Client: The target is a TfoX/Sxy family protein from Xanthomonadales, possibly just one domain of it: MTQGRASKTNLASEYVAYIADQLSAHREVQVKRFFGGVALLANNIQFAIIMKDTLYFCVHPDNRQHYLDRGMGPFTYQTAKGTVSVQRYYEVPADILEDSEILASWMDIAMVDARQ

The starting design is a 94-residue minibinder: MDFEDFLELIEEVLDKLFLAYDAEFDDLDRAKEELEQAIERLEEVNEEYEEFGPVYAILKEALEKVEKIDIEKDAQDELNEGYNAVEDAYEELQ

Predicted starting complex, target first:
């Protein structure tokens, strides 16, 4: 039995806890269930999701090139009709996760983008 | 129809809930129709196969919650809540 979809158990994942702790150093983050994964909120704004232990930030179309330039793409999932791309959420590059000041800057941009 | 086939029908409802959440404004009618069809397939199993009645009963409240969602009226929070309810029932069956 494989449950690729997130559940109540995924809210307790080590990855979710790690990411939430890193971002909370900058702004307090709440976590909630989101379509089999986890959504991250700050100041009641959903600025990020975690799906299959991968962090995605909310991206306005005007900022997509910022992610594309680093080789990052949107969150995708499989359906019976094929792959669906969720253009609102782009993967956060691993090197950004390693630099707390840059991560905080990207988080703030994502919060602005999520309001649009 | 076996139990695994029934579980796959529930997975279709979960998929269609996310598709409705992610749908562009111009695609909402199609997303609504696809979600309704996925739910109807489960209802047809309940009507046709008495042995699935107890299993369907576990889903019933979650499906009723989903059926009340007006997808065309800024229903993104409701779609997520419906997804969670169906997911909880799905996990209970496993």
């Amino acid at each position: 039995m494989t449950q690729g979809r997130a559940s109540k158990t995924n809210l307790a994942s080590e990855y979710v806890a790690y990411i939430a702790d890193q971002l909370s150093a900058h702004r307090e983050v709440q976590v909630k269930r989101f379509f089999g994964g986890v959504a991250l909120l700050a100041n009641n704004i959903q600025f990020a999701i975690i799906m299959k232990d991968t962090l995605y930030f909310c991206v306005h179309p005007d900022n997509r090139q910022h992610y594309l330039d680093r080789g990052m793409g949107p969150f995708t999932y499989q359906t019976a009709k094929g792959t669906v791309s969720v253009q609102r959420y782009y993967e956060v590059p691993a090197d950004i996760l390693e630099d707390s000041e840059i991560l905080a800057s990207w988080m703030d941009i994502a919060m602005v983008d999520a309001r649009q | 129809m076996d139990f695994e086939d029934f579980l796959e029908l529930i997975e279709e409802v979960l998929d269609k809930l996310f598709l409705a959440y992610d749908a562009e404004f111009d695609d909402l009618d199609r997303a609504k129709e696809e979600l309704e069809q996925a739910i109807e397939r489960l209802e047809e199993v309940n009507e046709e196969y008495e042995e699935f009645g107890p299993v369907y009963a576990i889903l019933k409240e979650a499906l009723e919650k989903v059926e009340k969602i007006d997808i065309e009226k800024d229903a993104q929070d409701e779609l997520n809540e419906g997804y969670n309810a169906v997911e909880d029932a799905y996990e209970e069956l496993q």

Consultant: All structures and binding effects here are computed predictions, with no experimental measurement behind them.

Client: With the starting design as the reference, what do the swaps Leu14→Ala, Glu87→Ile and Glu91→Asp do?

Consultant: Computed binding goes down sharply. Glu87, in the binder's fourth helix, forms a salt bridge with the target's Arg33, which uncharged isoleucine cannot replace. Positions 14 and 91 make little contact before or after, while the binder's Phe18 and Asp22 lose packing. The broken bridge is a plausible cause, but three swaps share the result.

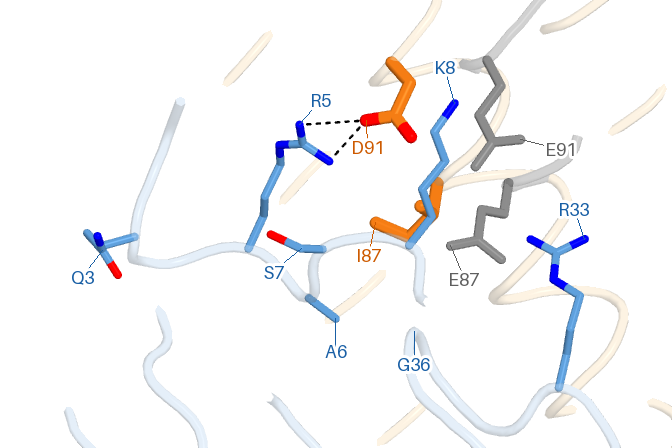
Glu87→Ile and Glu91→Asp near the target's Ala6, Lys8 and Arg33, with old side chains gray, new ones orange and target residues blue. In every panel, a dashed line is a polar contact in that particular model; the text follows the consensus of the predictions, so the two can differ.

Client: What about Asn80→Leu, Asn84→Gln and Gln94→Lys?

Consultant: They are predicted to be very damaging, and no reliable binding pose emerges. In the reference, Asn80 hydrogen-bonds to the backbone of the target's Arg33 and Phe35, and Asn84 makes a backbone hydrogen bond with that same arginine. Leucine lacks the amide and glutamine reaches farther, so either might upset this fit. The binder's terminal Gln94 has no lasting contact to lose.

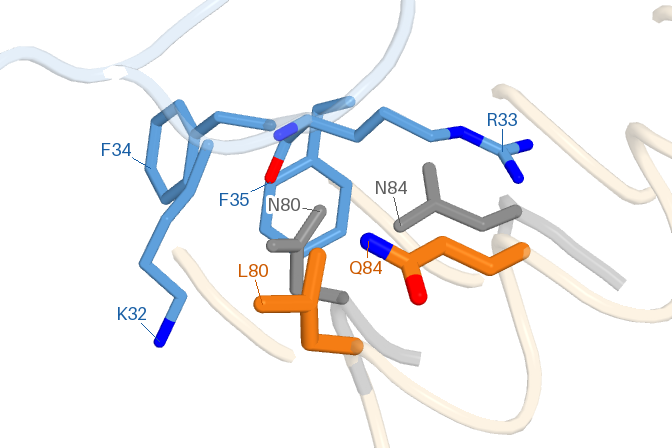
Asn80→Leu and Asn84→Gln beside the target's Arg33, Phe34 and Phe35.

Client: How do Tyr21→Ile, Leu79→Ile and Glu87→His fare?

Consultant: Predicted affinity falls. Ile21, in the first helix, keeps tyrosine's contacts with the target's Phe34 and Phe35 and adds Val86, while Ile79 sits more firmly against Phe35. But His87 gives up the salt bridge to the target's Arg33, and the whole pose shifts. The extra hydrophobic contact apparently fails to compensate.

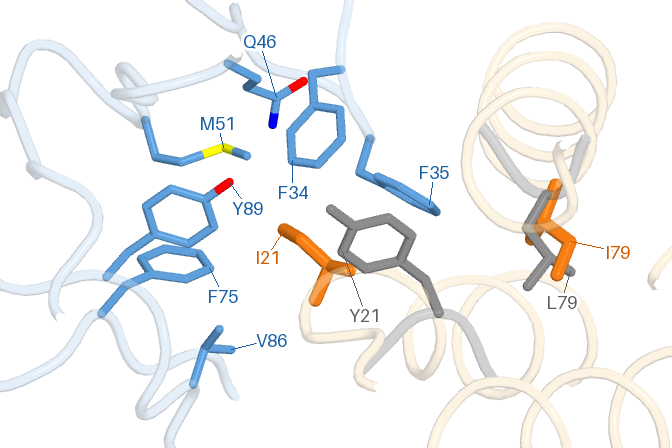
Tyr21→Ile and Leu79→Ile near the target's Phe34, Phe35 and Val86.

Client: And Asp22→Ile with Asn80→Glu and Tyr83→Glu?

Consultant: Computed binding goes down steeply, leaving no trustworthy pose. In the reference, Asp22 touches the target's Val86, while Asn80 and Tyr83 cover its loop from Phe34 to Gly36. Two negative charges probably suit that nonpolar loop poorly, and glutamate cannot donate asparagine's hydrogen bonds.

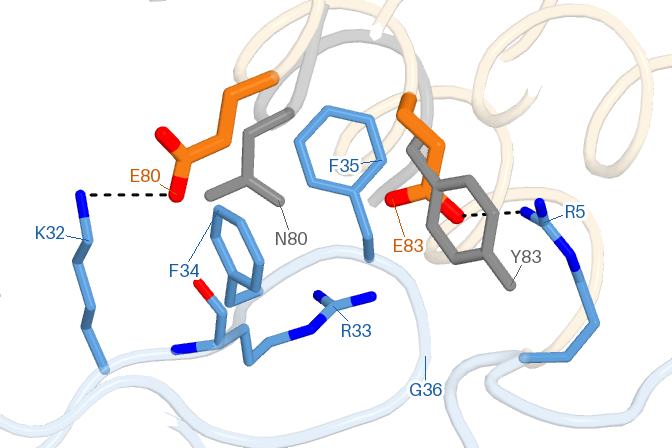
Asn80→Glu and Tyr83→Glu by the target's Arg33, Phe34, Phe35 and Gly36.

Client: Suppose the step is Arg30→Gln, Glu34→Lys and Asp88→Glu.

Consultant: Predicted affinity falls a long way. The binder's Glu34, in the second helix, pairs with the target's Lys81, so lysine there brings two positive charges together. Glu88 keeps aspartate's charge yet loses the bridge to the target's Arg33, suggesting that length matters too. Position 30 stays out of contact.

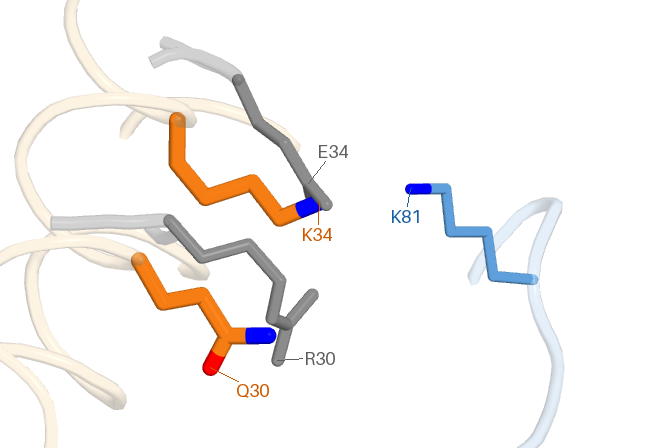
Glu34→Lys and Arg30→Gln, with the target's Lys81.

Client: What does Glu87→Pro do alone?

Consultant: That swap is predicted to be severely damaging, and the binder's placement becomes uncertain. Proline removes the charge that pairs with the target's Arg33 and also lacks the backbone hydrogen a helix needs. It may distort the fourth helix, so this is no clean test of the salt bridge.

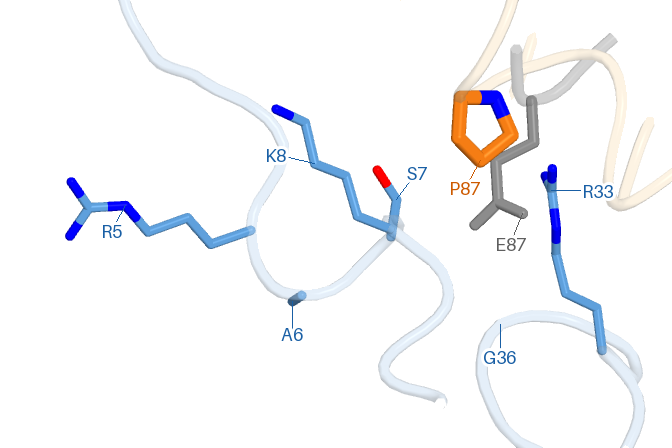
Glu87→Pro near the target's Arg5, Arg33 and Gly36.

Client: Next come Tyr21→Trp, Asp22→Tyr and Gln37→Glu.

Consultant: Computed binding goes up, and this design becomes the reference. Trp21 keeps the target's Phe34 and Phe35 and also reaches Val86. Where Asp22 touches only that valine, Tyr22 adds the target's Val84 and a hydrogen bond to the Ser85 backbone. Position 37 makes no steady contact either way. Broader coverage of a hydrophobic surface is the likely benefit, though neither ring can be credited alone. The gain comes despite losing the salt bridge from the binder's Glu34 to the target's Lys81.

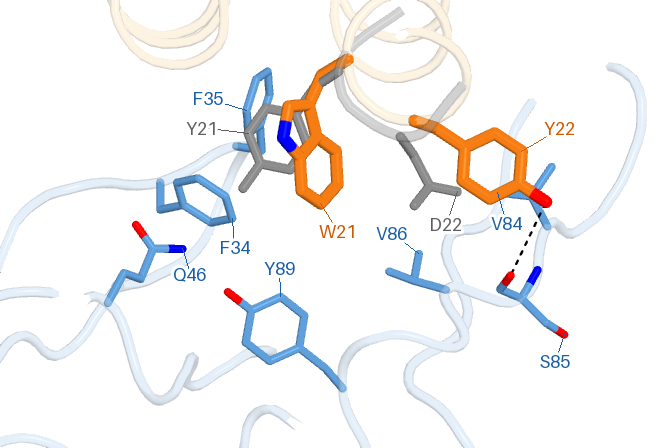
Tyr21→Trp and Asp22→Tyr against the target's Phe34, Phe35, Val84, Ser85 and Val86.

Client: From there, what about Leu14→Met, Trp21→Tyr and Tyr83→Phe?

Consultant: Predicted affinity falls heavily. Back at tyrosine, position 21 no longer reaches the target's Val86, and neighboring Tyr22 loses the target's Val84 and Ser85. Phe83 keeps its packing but has no hydroxyl to bond with the target's Tyr77, and Met14 slips off the target's Arg5. This step alone cannot separate those losses.

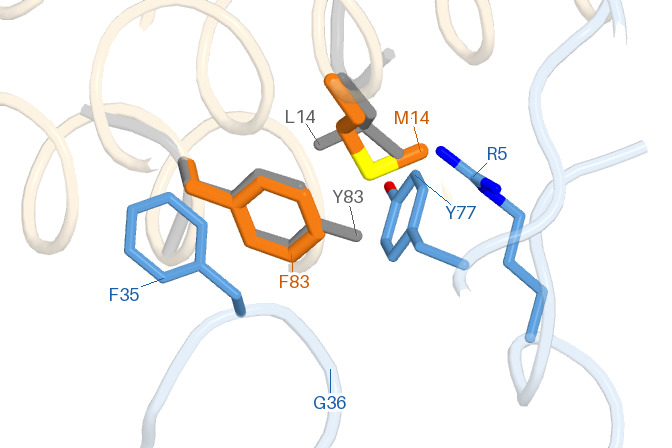
Tyr83→Phe and Leu14→Met near the target's Arg5, Phe35, Gly36 and Tyr77.

Client: How does Glu44→Ile come out?

Consultant: It is predicted to be advantageous and joins the reference. The contacts do not explain why: neither residue at this second-helix position steadily touches the target, and the binder's Tyr22 even loses its hydrogen bond to the target's Ser85. An effect on the binder's own fold is possible.

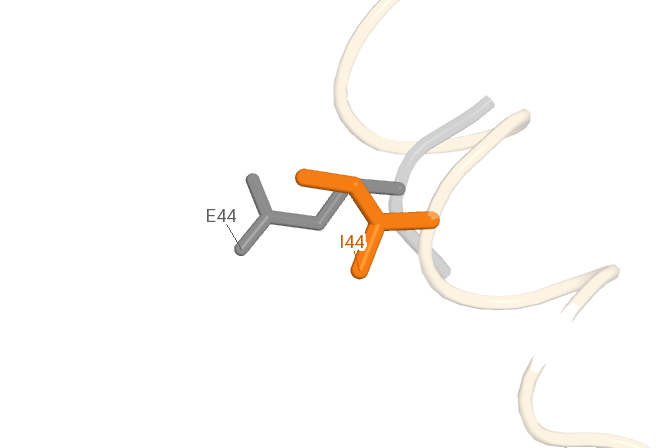
Glu44→Ile, with no target residue close enough to draw.

Client: What happens with Phe18→Val?

Consultant: Computed binding goes down. From the first helix, Phe18 spans the target's Phe35, Phe75, Tyr77 and Val84. Valine retains only Phe35 and Tyr77, so it seems too small for this largely aromatic patch. A new salt bridge from the binder's Asp88 to the target's Lys8 does not rescue it.

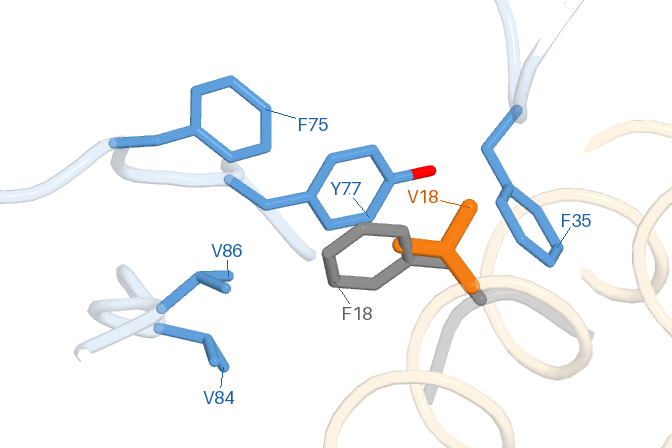
Phe18→Val among the target's Phe35, Phe75, Tyr77 and Val84.

Client: And Leu17→Tyr, Tyr22→Leu and Glu91→Arg?

Consultant: The combination is predicted to be highly damaging. Glu91, late in the fourth helix, rests against the target's Lys8 and hydrogen-bonds to its Thr9 backbone. Arginine instead places a positive charge near the target's Arg33, and repulsion may follow. Leu22 keeps the target's Val86 but loses Val84, while position 17 only grazes the target's Phe35 with either side chain.

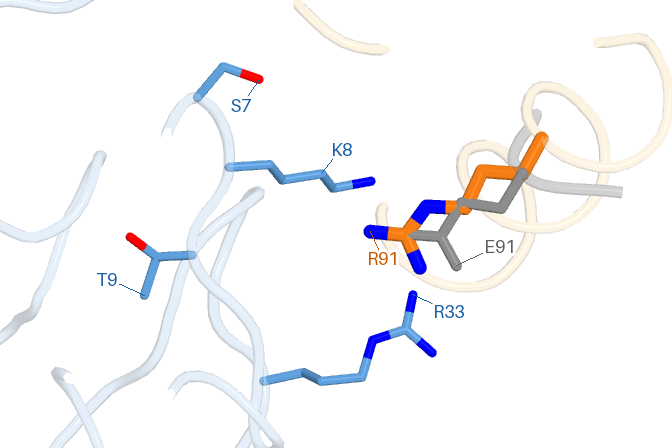
Glu91→Arg near the target's Lys8, Thr9 and Arg33.

Client: What about Phe18→Leu?

Consultant: Predicted affinity falls. Leucine is larger than valine, yet it too holds the target's Phe35 and Tyr77 while missing Phe75 and Val84. The two single swaps suggest that hydrophobicity is not enough here, and that the reach of the flat ring matters.

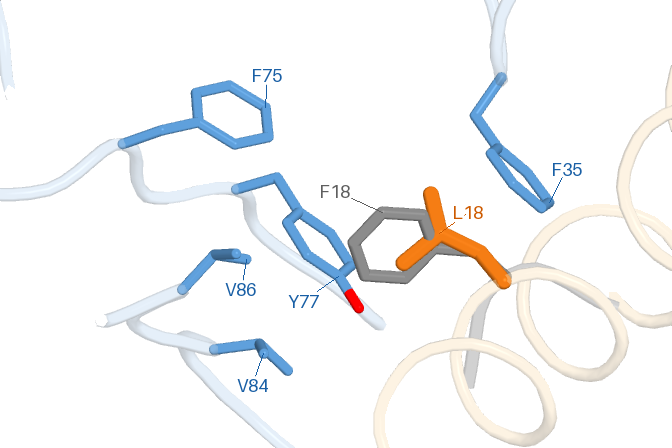
Phe18→Leu facing the target's Phe35, Phe75, Tyr77 and Val84.

Client: Does Glu91→Met change anything?

Consultant: It is predicted to be tolerated, with no clear gain, so Glu91 stays. Methionine trades the contacts with the target's Lys8 and Thr9 for packing on Ala6. Negative charge thus looks dispensable here, which still fits the idea that positive charge is unwelcome.

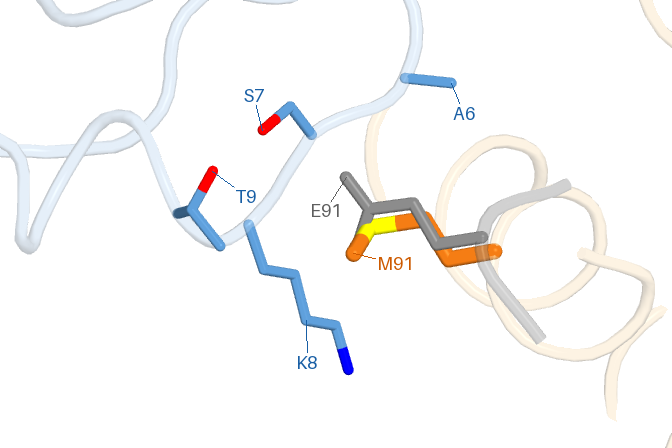
Glu91→Met alongside the target's Ala6, Ser7, Lys8 and Thr9.

Client: How about Leu19→Ser, Tyr83→Leu and Glu87→Tyr?

Consultant: Computed binding goes down drastically, and no dependable pose is found. In the reference, Leu19 lies against the target's Thr79 and Val84, Tyr83 covers its Phe35 and Gly36 and bonds to its Arg5, and Glu87 pairs with its Arg33. Removing a hydrophobic side chain, a ring and a charge together probably weakens both contacting helices.

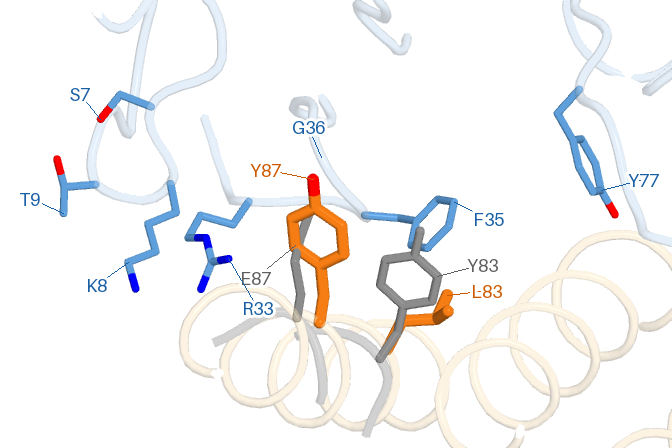
Glu87→Tyr and Tyr83→Leu near the target's Arg33, Phe35, Gly36 and Tyr77.

Client: What does Gln76→Asn do?

Consultant: Predicted affinity holds about level, and the reference is unchanged. Gln76, in the fourth helix, touches the target's Phe34 and hydrogen-bonds to its Gln46. The shorter asparagine keeps neither contact, and some packing elsewhere loosens, so these interactions appear to contribute little.

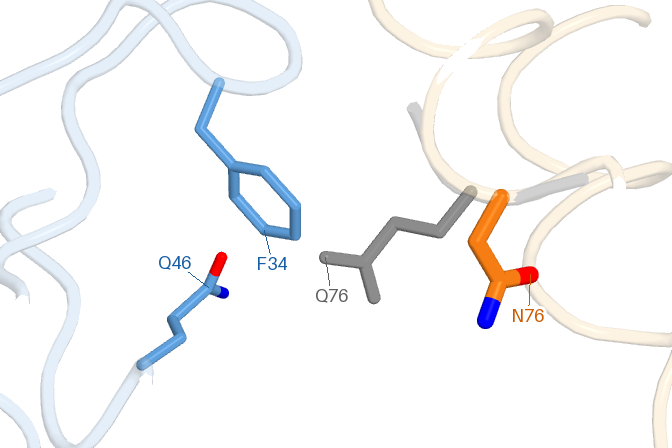
Gln76→Asn beside the target's Phe34 and Gln46.

Client: And Tyr90→Asp?

Consultant: A large fall in predicted affinity follows. Neither residue makes steady contact with the target, and the small shifts elsewhere offer little explanation. Aspartate is a poor helix former, and the tyrosine ring may support the binder's fold, so the cost could be structural.

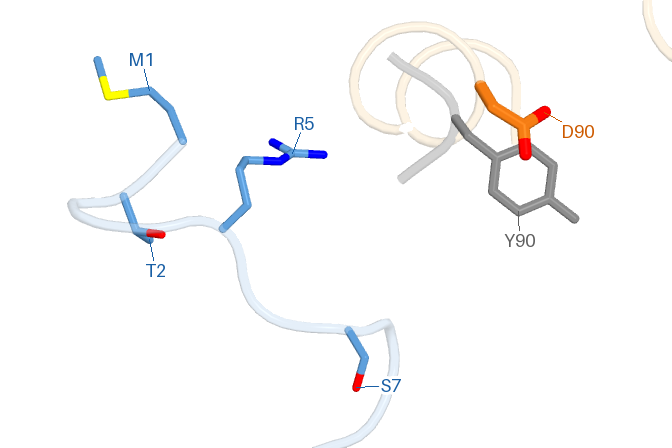
Tyr90→Asp, with the target's Met1, Thr2, Arg5 and Ser7.

Client: What comes of Leu14→Met, Tyr22→Leu and Tyr83→Phe together?

Consultant: Computed binding stays about the same, so none is carried forward. Met14 only brushes the target's Arg5 and Tyr77, Leu22 keeps its Val86 without Val84, and Phe83 still covers its Phe35 and Gly36 but drops the bond to Arg5. The hydroxyls at binder positions 22 and 83 therefore seem optional.

This also points to Trp21→Tyr as the likely problem in the earlier step containing Met14 and Phe83, although the background differs. Likewise, Leu17→Tyr or Glu91→Arg now looks more suspect than the Tyr22→Leu that accompanies them.

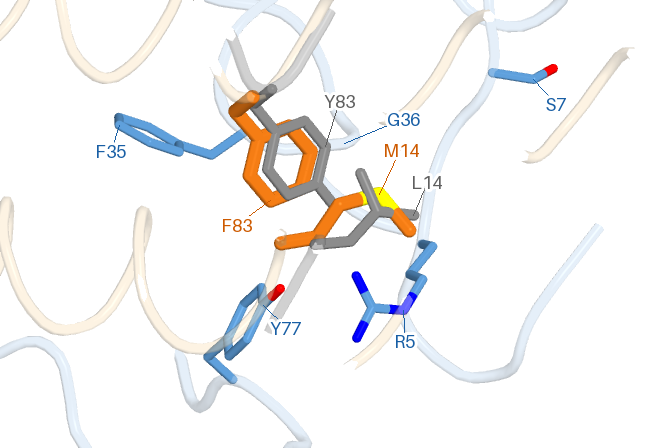
Tyr83→Phe and Leu14→Met by the target's Arg5, Phe35, Gly36 and Tyr77.

Client: What about Lys16→Phe?

Consultant: The swap is predicted to be tolerated but is not kept. Lys16, in the first helix, sits near the target's like-charged Lys81, and phenylalanine removes that pairing while making only glancing contact. Either the repulsion is mild, or packing lost by the binder's Phe18, Leu19 and Gln76 offsets the relief.

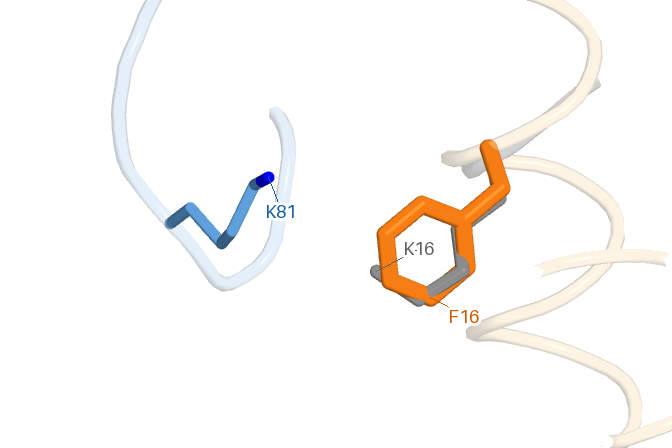
Lys16→Phe next to the target's Lys81.

Client: Which design is best overall?

Consultant: The one carrying Tyr21→Trp, Asp22→Tyr, Gln37→Glu and Glu44→Ile. Its computed binding is far above the starting design's, and its interface is predicted with confidence: MDFEDFLELIEEVLDKLFLAWYAEFDDLDRAKEELEEAIERLEIVNEEYEEFGPVYAILKEALEKVEKIDIEKDAQDELNEGYNAVEDAYEELQ

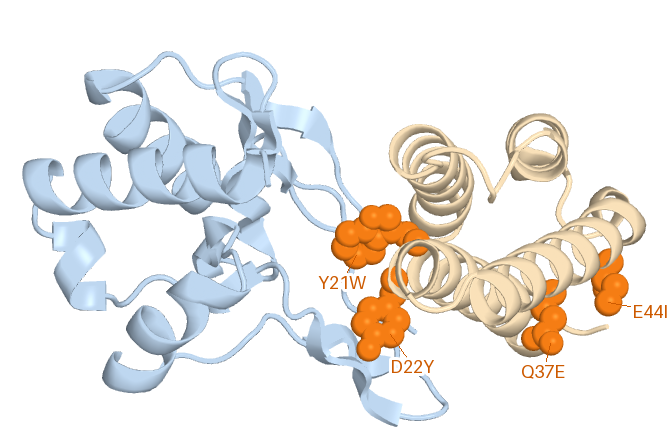
The whole final complex, with the target pale blue, the binder pale orange and side chains that differ from the start as orange spheres.

Client: So what does this target want from a binder?

Consultant: The predictions favor broad hydrophobic coverage of the target's Phe34, Phe35, Phe75, Tyr77, Val84 and Val86. On the binder's first helix, that means phenylalanine at 18, probably tryptophan at 21, and tyrosine or leucine at 22, with Leu19 alongside.

On the fourth helix, they favor Asn80 and Asn84 for hydrogen bonding, an aromatic ring at 83, and acidic Glu87 and Asp88 facing the target's Arg33, though that evidence comes mostly from combined swaps. Binder positions 16, 76 and 91 allow some variation. Ile44 and Tyr90 are favored despite having no steady target contact.

The predictions argue against smaller side chains at binder position 18, proline at 87 and aspartate at 90. Less certainly, they disfavor acidic residues against the target's Phe34 and Phe35, and added positive charge near its Arg33 or Lys81.